The target is a bacterial transcriptional regulator of the Rrf2 family, and the starting design is a 75-residue minibinder that lays two helices across it. All structures and binding effects here come from computation, not measurement.

Target sequence: MMTISTRGRYATRIVVLLASELGQGPMTKYQIADAEAISAAYVQQLMMALRLAGLVKSHRGREGGFSLNRPPETITVAEILQAVEGDIMPAPCRSPGHCERAAACPTRPVWEKAAQLLDDLFSSTVITDLAGSPSAESRLRPPTESDRS

Starting binder: DEEIKELEEEKENAKFIIAIIERTIDYLERRIKSASKSERKELKKRIKMLKKLLKIMKEVLKIIEKALKEIKKNS

Predicted starting complex, target first:
Amino acid sequence: MMTISTRGRYATRIVVLLASELGQGPMTKYQIADAEAISAAYVQQLMMALRLAGLVKSHRGREGGFSLNRPPETITVAEILQAVEGDIMPAPCRSPGHCERAAACPTRPVWEKAAQLLDDLFSSTVITDLAGSPSAESRLRPPTESDRS
Amino acid sequence: DEEIKELEEEKENAKFIIAIIERTIDYLERRIKSASKSERKELKKRIKMLKKLLKIMKEVLKIIEKALKEIKKNS
């Protein structure tokens, strides 16, 4: 089962954004950062991972920035998640460290029930499906980002 | 604390998945209107499966919100 983190969510939103702006030229990291409410430094980190995976390409010069390297109908959510999640592959309810919360993890049974369906969802959802949706109620936009303790 | 932060992250993951499912269902329901008879059957099967997953993910979200409420009430 693929894991999801802030990196995976942000990377997916960025790829959807690039697909939505297809034909309008590359987007700079600053344009992406502004559109998705993500720091430019974090956008740069994600774009490096996405570029290494062959999902985006960079453009040099004054008109430089980032664009998709493949047609959006060929890019799956699974590919994006794999590109940015690195070596960590735990289920969503598994945190770094040990599983002291396993007995007190009320969502783990439900996540396990969903596991195959989630793998199927991410492997079969192409970016075209997400970028073309007009639903105002669907949110890939950032939630309130609370890094405060 | 650490437990709250982990649950908040799990909550954001569930909301993200729900958004993907809802956008995909919306897209597929629009495609059905112009689909051939055989395409419509396949699209309806996919929508049925996605609605099953959507229900599961909404259950996850409800469990997380309950857990967060209990932790914050007791802290």
């Amino acid at each position: 089962m693929m894991t999801i983190s802030t990196r995976g969510r942000y990377a997916t939103r960025i790829v959807v954004l690039l697909a939505s702006e297809l034909g309008q030229g590359p987007m700079t990291k600053y344009q992406i950062a502004d559109a998705e409410a993500i720091s430019a430094a974090y956008v740069q980190q994600l774009m490096m991972a996405l570029r290494l995976a062959g999902l985006v390409k960079s453009h040099r010069g004054r008109e430089g920035g980032f664009s998709l390297n493949r047609p959006p109908e060929t890019i799956t959510v699974a590919e994006i998640l794999q590109a940015v999640e690195g070596d960590i592959m735990p289920a969503p309810c598994r945190s770094p460290g040990h599983c002291e919360r396993a007995a007190a993890c009320p969502t783990r049974p439900v996540w396990e029930k969903a596991a195959q369906l989630l793998d199927d969802l991410f492997s079969s959802t192409v970016i075209t499906d997400l970028a073309g949706s007009p639903s105002a109620e669907s949110r890939l936009r950032p939630p309130t980002e609370s890094d405060r303790s | 604390d650490e437990e709250i932060k982990e649950l908040e992250e799990e909550k954001e993951n569930a909301k993200f998945i729900i958004a993907i499912i809802e956008r995909t269902i919306d897209y597929l329901e629009r495609r059905i209107k112009s689909a051939s008879k055989s395409e419509r059957k396949e699209l309806k099967k996919r929508i049925k499966m996605l609605k099953k997953l959507l229900k599961i993910m909404k259950e996850v979200l409800k469990i997380i919100e309950k857990a967060l409420k209990e932790i914050k009430k007791n802290s």

Binder I17, I20, I21, L53, M57 and V60 cover a hydrophobic surface that includes target W111, L117, L118, L121 and F122. Binder E9, N13 and F16 meet the target's N-terminal region, while R23 and Y27 reach toward its C-terminal end. Every mutation is in the binder, and each mutant is built on and compared with the current lead, initially this design.

What does M49F do to a second-helix methionine that rests on target L117?

Result: The mutation is expected to enhance affinity, and the mutant becomes the current lead. F49 keeps the L117 contact, while binder T24, Y27 and R46 gain packing and a few other contacts lapse. The rigid ring may seat the helices more favorably.

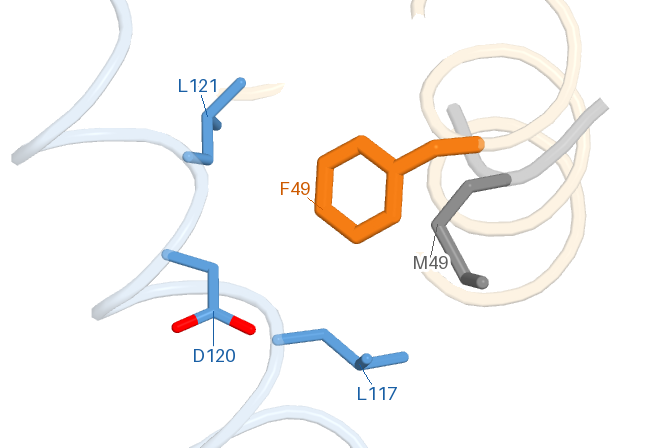
M49F beside target L117, D120 and L121, with the old side chain gray, the new one orange and target residues blue. Throughout, dashed lines are the polar contacts of just the one model drawn; the text counts only contacts that most of the models share.

How does E3R/F16L fare, given that binder E3 has no lasting partner and F16 lies against target R9 and T12?

Result: This mutant is far less likely to bind, by the model, and has no reliable placement on the target. Losing the broad aromatic face is a plausible cause, but the charge reversal could contribute.

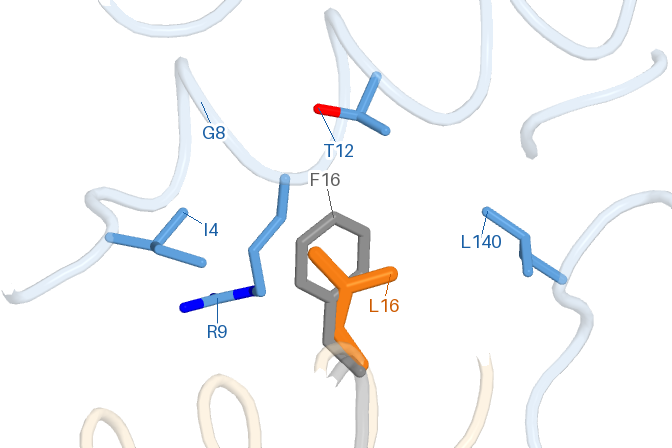
F16L with target I4, G8, R9, T12 and L140.

Binder L7 grazes target T107, and L53 sits against L117, L118 and L121. What follows from L7V/L53E?

Result: The pair is computed to be unfavorable. V7 holds no contact, E53 reaches only L117, and binder R46 loses contacts with target S124. A carboxylate among leucines probably pays for shedding water, although L7V may share the blame.

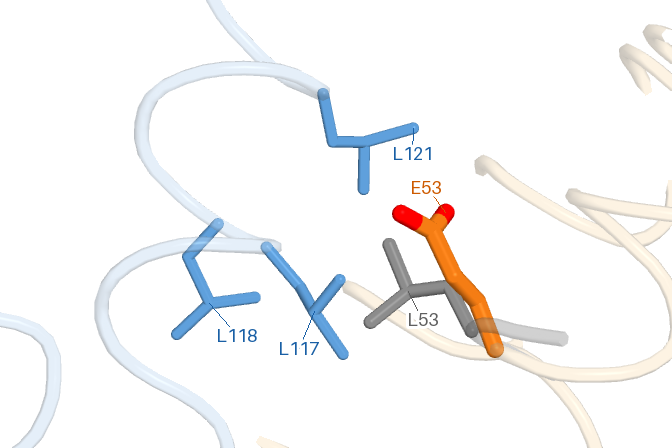
L53E near target L117, L118 and L121.

What about E3L/R46S, which changes the unengaged E3 and an arginine that hydrogen-bonds to target S124 and T125 and pairs with D129?

Result: The change is predicted to be very harmful, leaving no dependable binding arrangement. Serine is probably too short to replace the arginine's bonds, though the two mutations are not separated here.

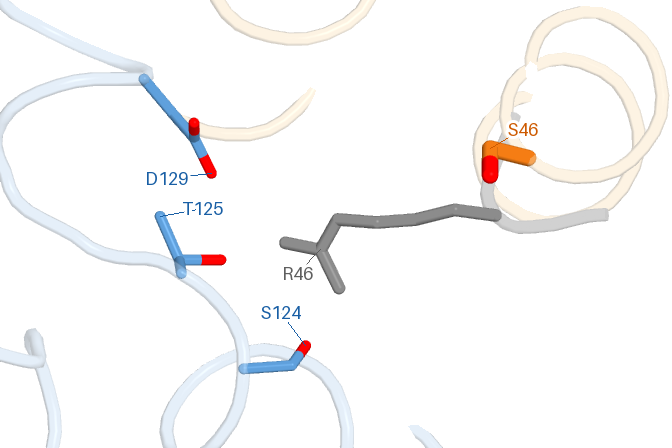
R46S with target S124, T125 and D129.

E3W/A19F puts two rings on the first helix, at the free E3 and at A19, which touches target L140. How does binding respond?

Result: Affinity is expected to fall. W3 packs against target R101, A104 and C105, but F19 finds no steady partner, and binder R46 and I64 lose their links to target D129 and W111, respectively. The new peripheral contacts apparently do not repay those losses.

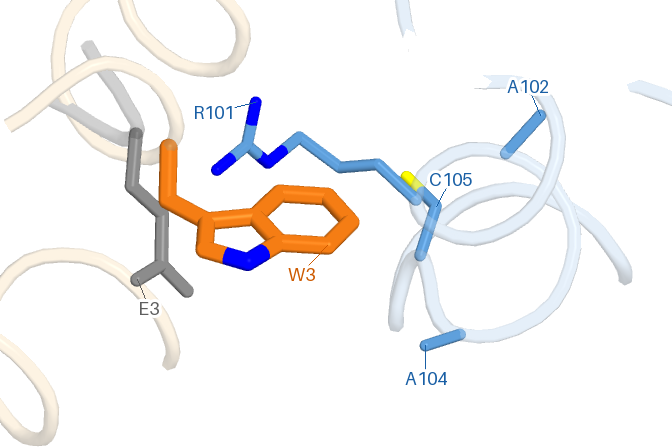
E3W near target R101, A102, A104 and C105.

What happens when R46N alone replaces the arginine that engages target S124, T125 and D129?

Result: The model makes binding far less likely and cannot place the binder with confidence. This time position 46 is isolated. Asparagine can form hydrogen bonds, as serine can, so the missing ingredient is probably arginine's reach, its charge or both.

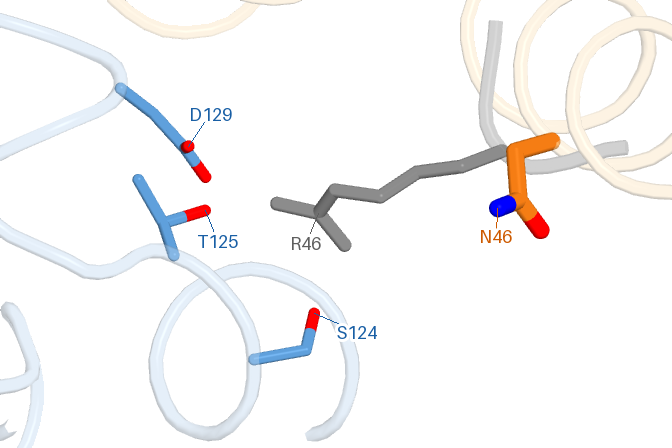
R46N beside target S124, T125 and D129.

Binder E6 forms a salt bridge with target R101, while I17 nestles among I4, W111, L118 and F122. Where does E6Q/I17M leave the design?

Result: It is computed to be strongly unfavorable, with no trustworthy bound structure. Flexible methionine may fit this pocket less well than branched isoleucine, but the lost charge cannot be excluded as a cause.

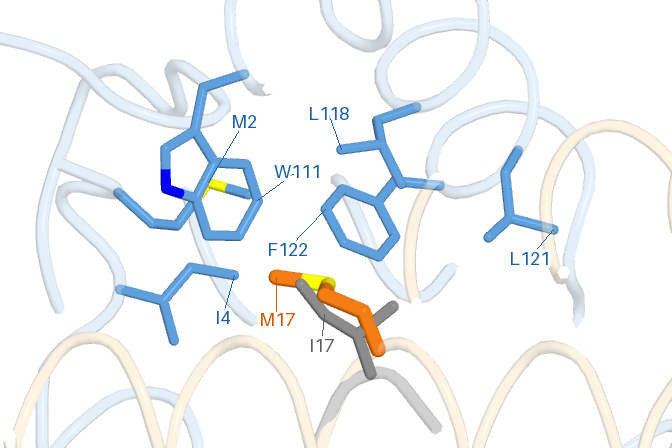
I17M among target M2, I4, W111, L118, L121 and F122.

What comes of L53V, which shortens the leucine lying against target L117, L118 and L121?

Result: The mutation is predicted to be helpful and joins M49F in the current lead. V53 touches only L117, while binder F49 gains target L121 and binder F16 gains I4. The earlier glutamate gives up the same leucine contacts, so the benefit may lie in making room while staying nonpolar.

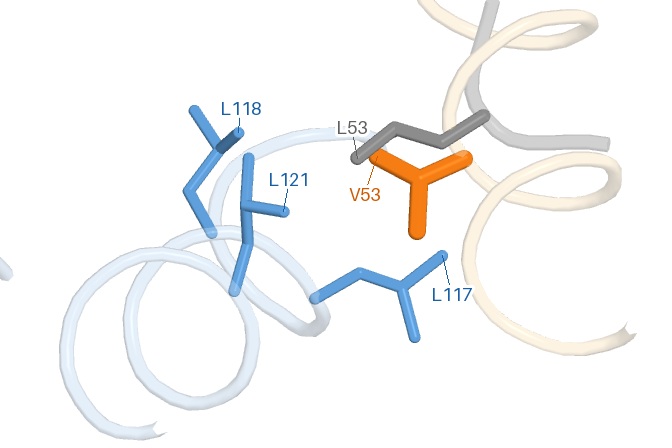
L53V with target L117, L118 and L121.

Binder R23 leans on target L130 and hydrogen-bonds to its backbone. What does the charge reversal R23D bring?

Result: Predicted binding is about the same, so the mutant is set aside. D23 hydrogen-bonds to target S138 and forms a salt bridge with R139, which also meets binder A19 and E22. The new contacts may simply offset the old.

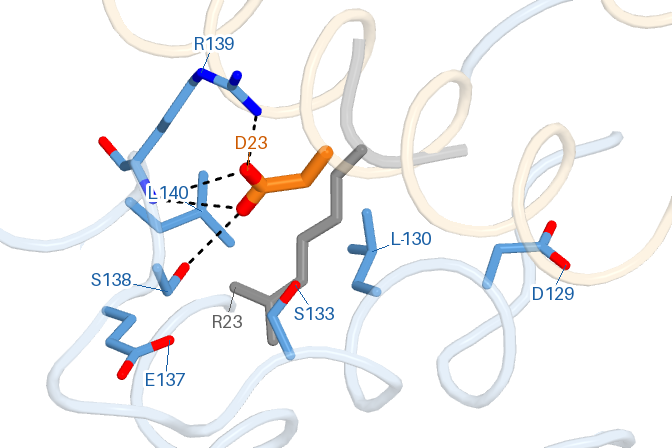
R23D near target D129, L130, S133, E137, S138, R139 and L140.

Does A19L, enlarging the alanine that touches target L140, make a difference?

Result: It is predicted to be harmless but no help, and the current lead stands. L19 has no stable target contact and binder F16 loses I4. As with phenylalanine, extra bulk here seems to find nothing to grip.

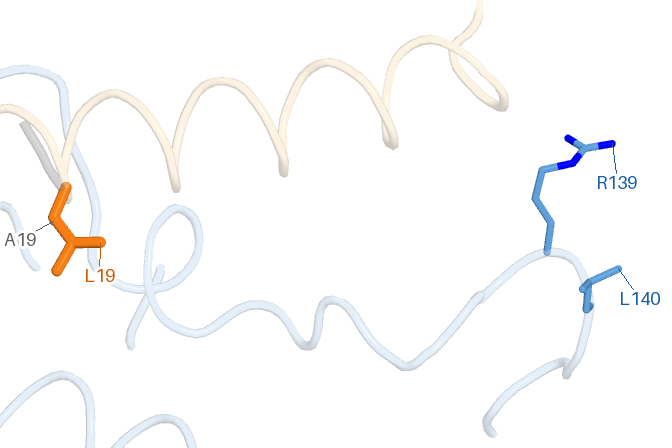
A19L beside target R139 and L140.

What is the effect of E2R, at a binder position with no persistent target contact?

Result: Affinity is expected to stay much the same, and the mutation is not kept. R2 also lacks a partner, which probably explains why its charge matters little.

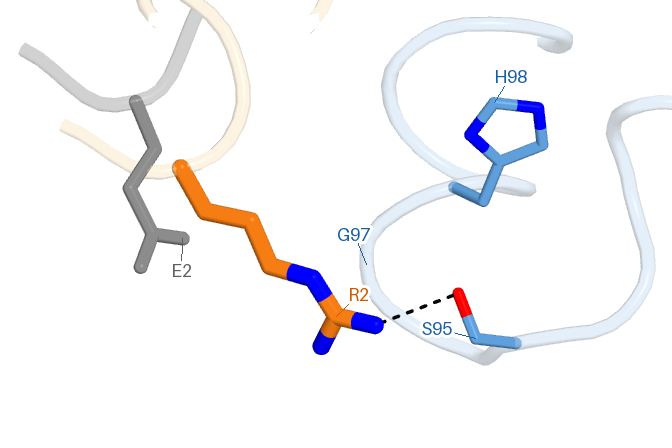
E2R with target S95, G97 and H98.

In the current lead, binder E6 has no steady partner and E12 only brushes target R9. How does E6D/E12K turn out?

Result: The pair is computed to be neutral and is left behind. D6 skims target P92, and K12 packs against R9 despite their like charges. Surrounding water may soften the repulsion.

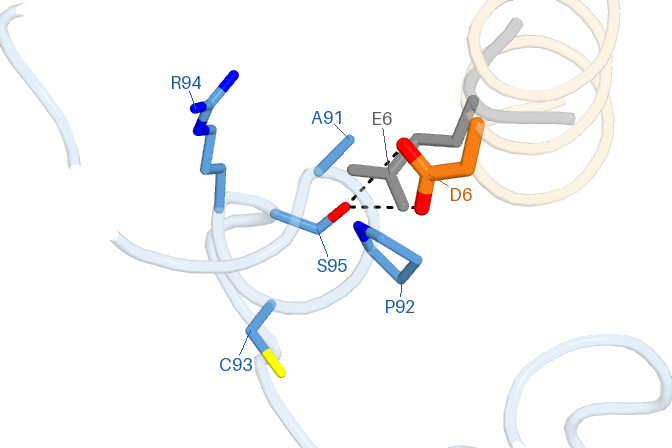
E6D near target A91, P92, C93, R94 and S95.

What if L7Y places an aromatic ring where leucine just reaches target T107?

Result: Binding is about as likely as before, by the model, and the current lead is unchanged. Y7 meets target R101 and P106, and binder I63 gains P106, while F16 loses target I4. More packing at this edge appears to buy little.

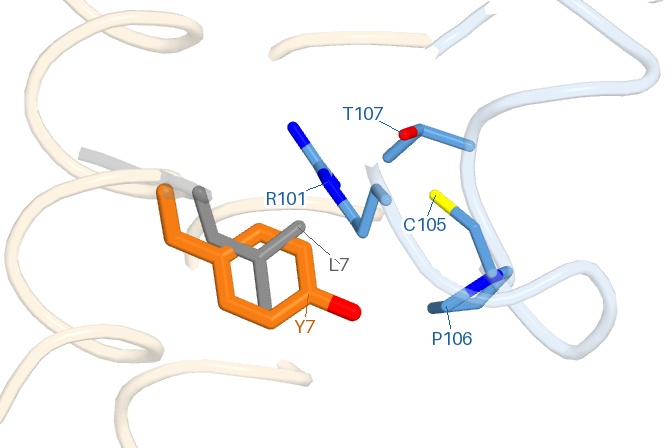
L7Y with target R101, C105, P106 and T107.

R23D/T24S alters neighbors that rest on target L130 and D129, respectively. What do they do together?

Result: They are expected to enhance affinity, and both enter the current lead. D23 again bonds to target S138 and R139, and binder D26 now also forms a salt bridge with R139. S24 lightly touches target T125, D129 and L130, while binder R46 loses its salt bridge to D129. Since R23D alone is neutral, T24S makes the difference in this setting, perhaps because removing a methyl group lets the target's tail settle against the acidic side chains. Whether it would help alone is unknown.

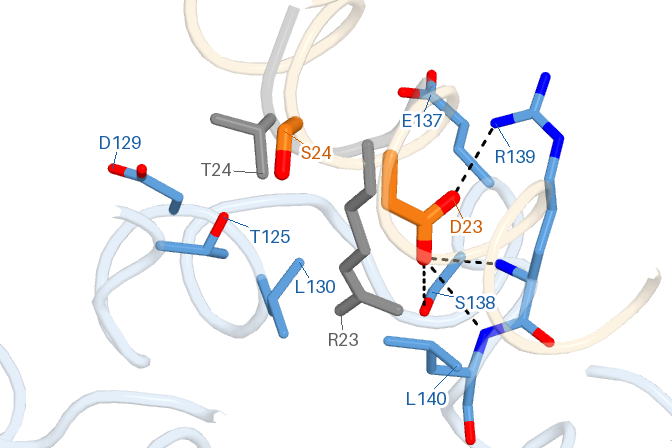
R23D/T24S with target T125, D129, L130, E137, S138, R139 and L140.

Binder A19 now contacts target R139 and L140, and V60 lies on V110 and W111. What does A19G/V60P do?

Result: A large loss of affinity is predicted. G19 scarcely reaches its partners, P60 loses W111, and binder R30 and K52 let go of target S133 and L117. Glycine loosens helices and proline interrupts their backbone hydrogen bonds, so either could be responsible.

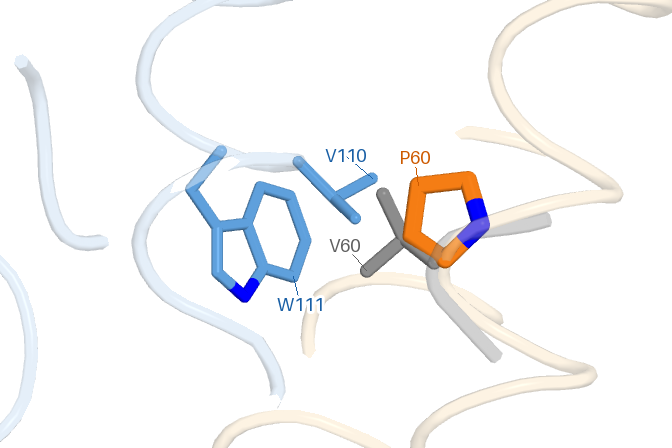
V60P beside target V110 and W111.

How much changes when E3A trims a glutamate that holds no regular contact with the target?

Result: The mutation is predicted to be harmless, without a gain, and is not carried forward. A3 is equally unengaged. The glutamate thus seems dispensable, hinting that the earlier double mutants involving it suffer from their other mutation, though larger residues here could behave differently.

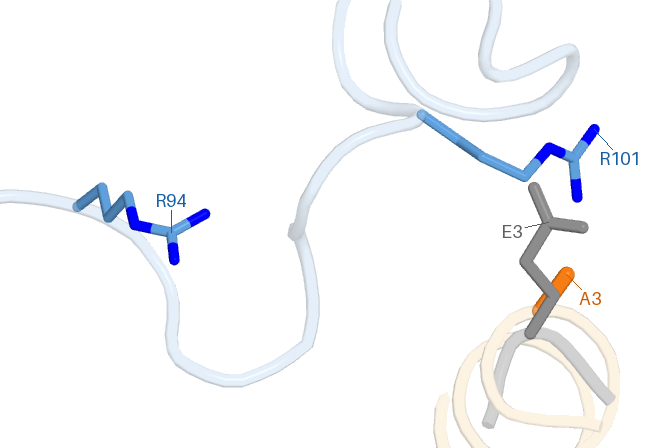
E3A near target R94 and R101.

Binder E6 now glances off target R94, and A67 sits against P106. What is the outcome of E6I/A67S?

Result: Computed binding hardly moves, and the current lead stays. I6 has no consistent partner, and S67 only grazes target P106 and T107. Both positions seem peripheral enough to tolerate these changes.

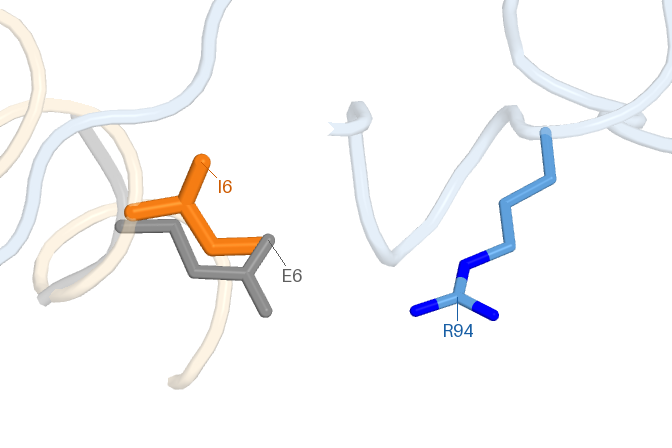
E6I with target R94.

The best design overall is R23D/T24S/M49F/L53V, which by the model is far more likely to bind than the start and has a confidently predicted interface.

Final binder: DEEIKELEEEKENAKFIIAIIEDSIDYLERRIKSASKSERKELKKRIKFLKKVLKIMKEVLKIIEKALKEIKKNS

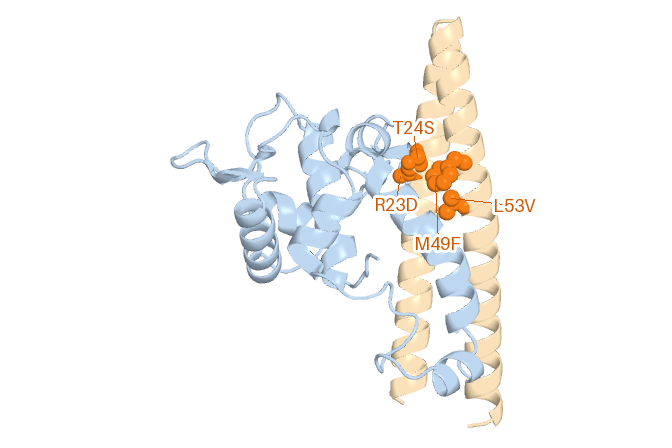
The final complex, with the target pale blue, the binder pale orange and side chains that differ from the start as orange spheres.

The predictions favor two intact helices with a nonpolar center: binder I17, I21, M57, V60 and I64 over the surface around target W111, L118 and L121, and aromatic F16 against I4, R9 and T12. They prefer phenylalanine at binder position 49 together with a small hydrophobic residue at 53. Around this center, they favor a long, positive R46 that hydrogen-bonds to target S124 and T125, and acidic binder residues at 22, 23 and 26 facing target R139, accompanied by serine at 24.

The clearest predicted hazard is shortening R46. Double mutants also caution against replacing binder F16 or I17, putting a charge at 53, or introducing glycine or proline within the helices. Added bulk at 19 and changes near the binder's N-terminus bring no predicted gain, even when they create new contacts.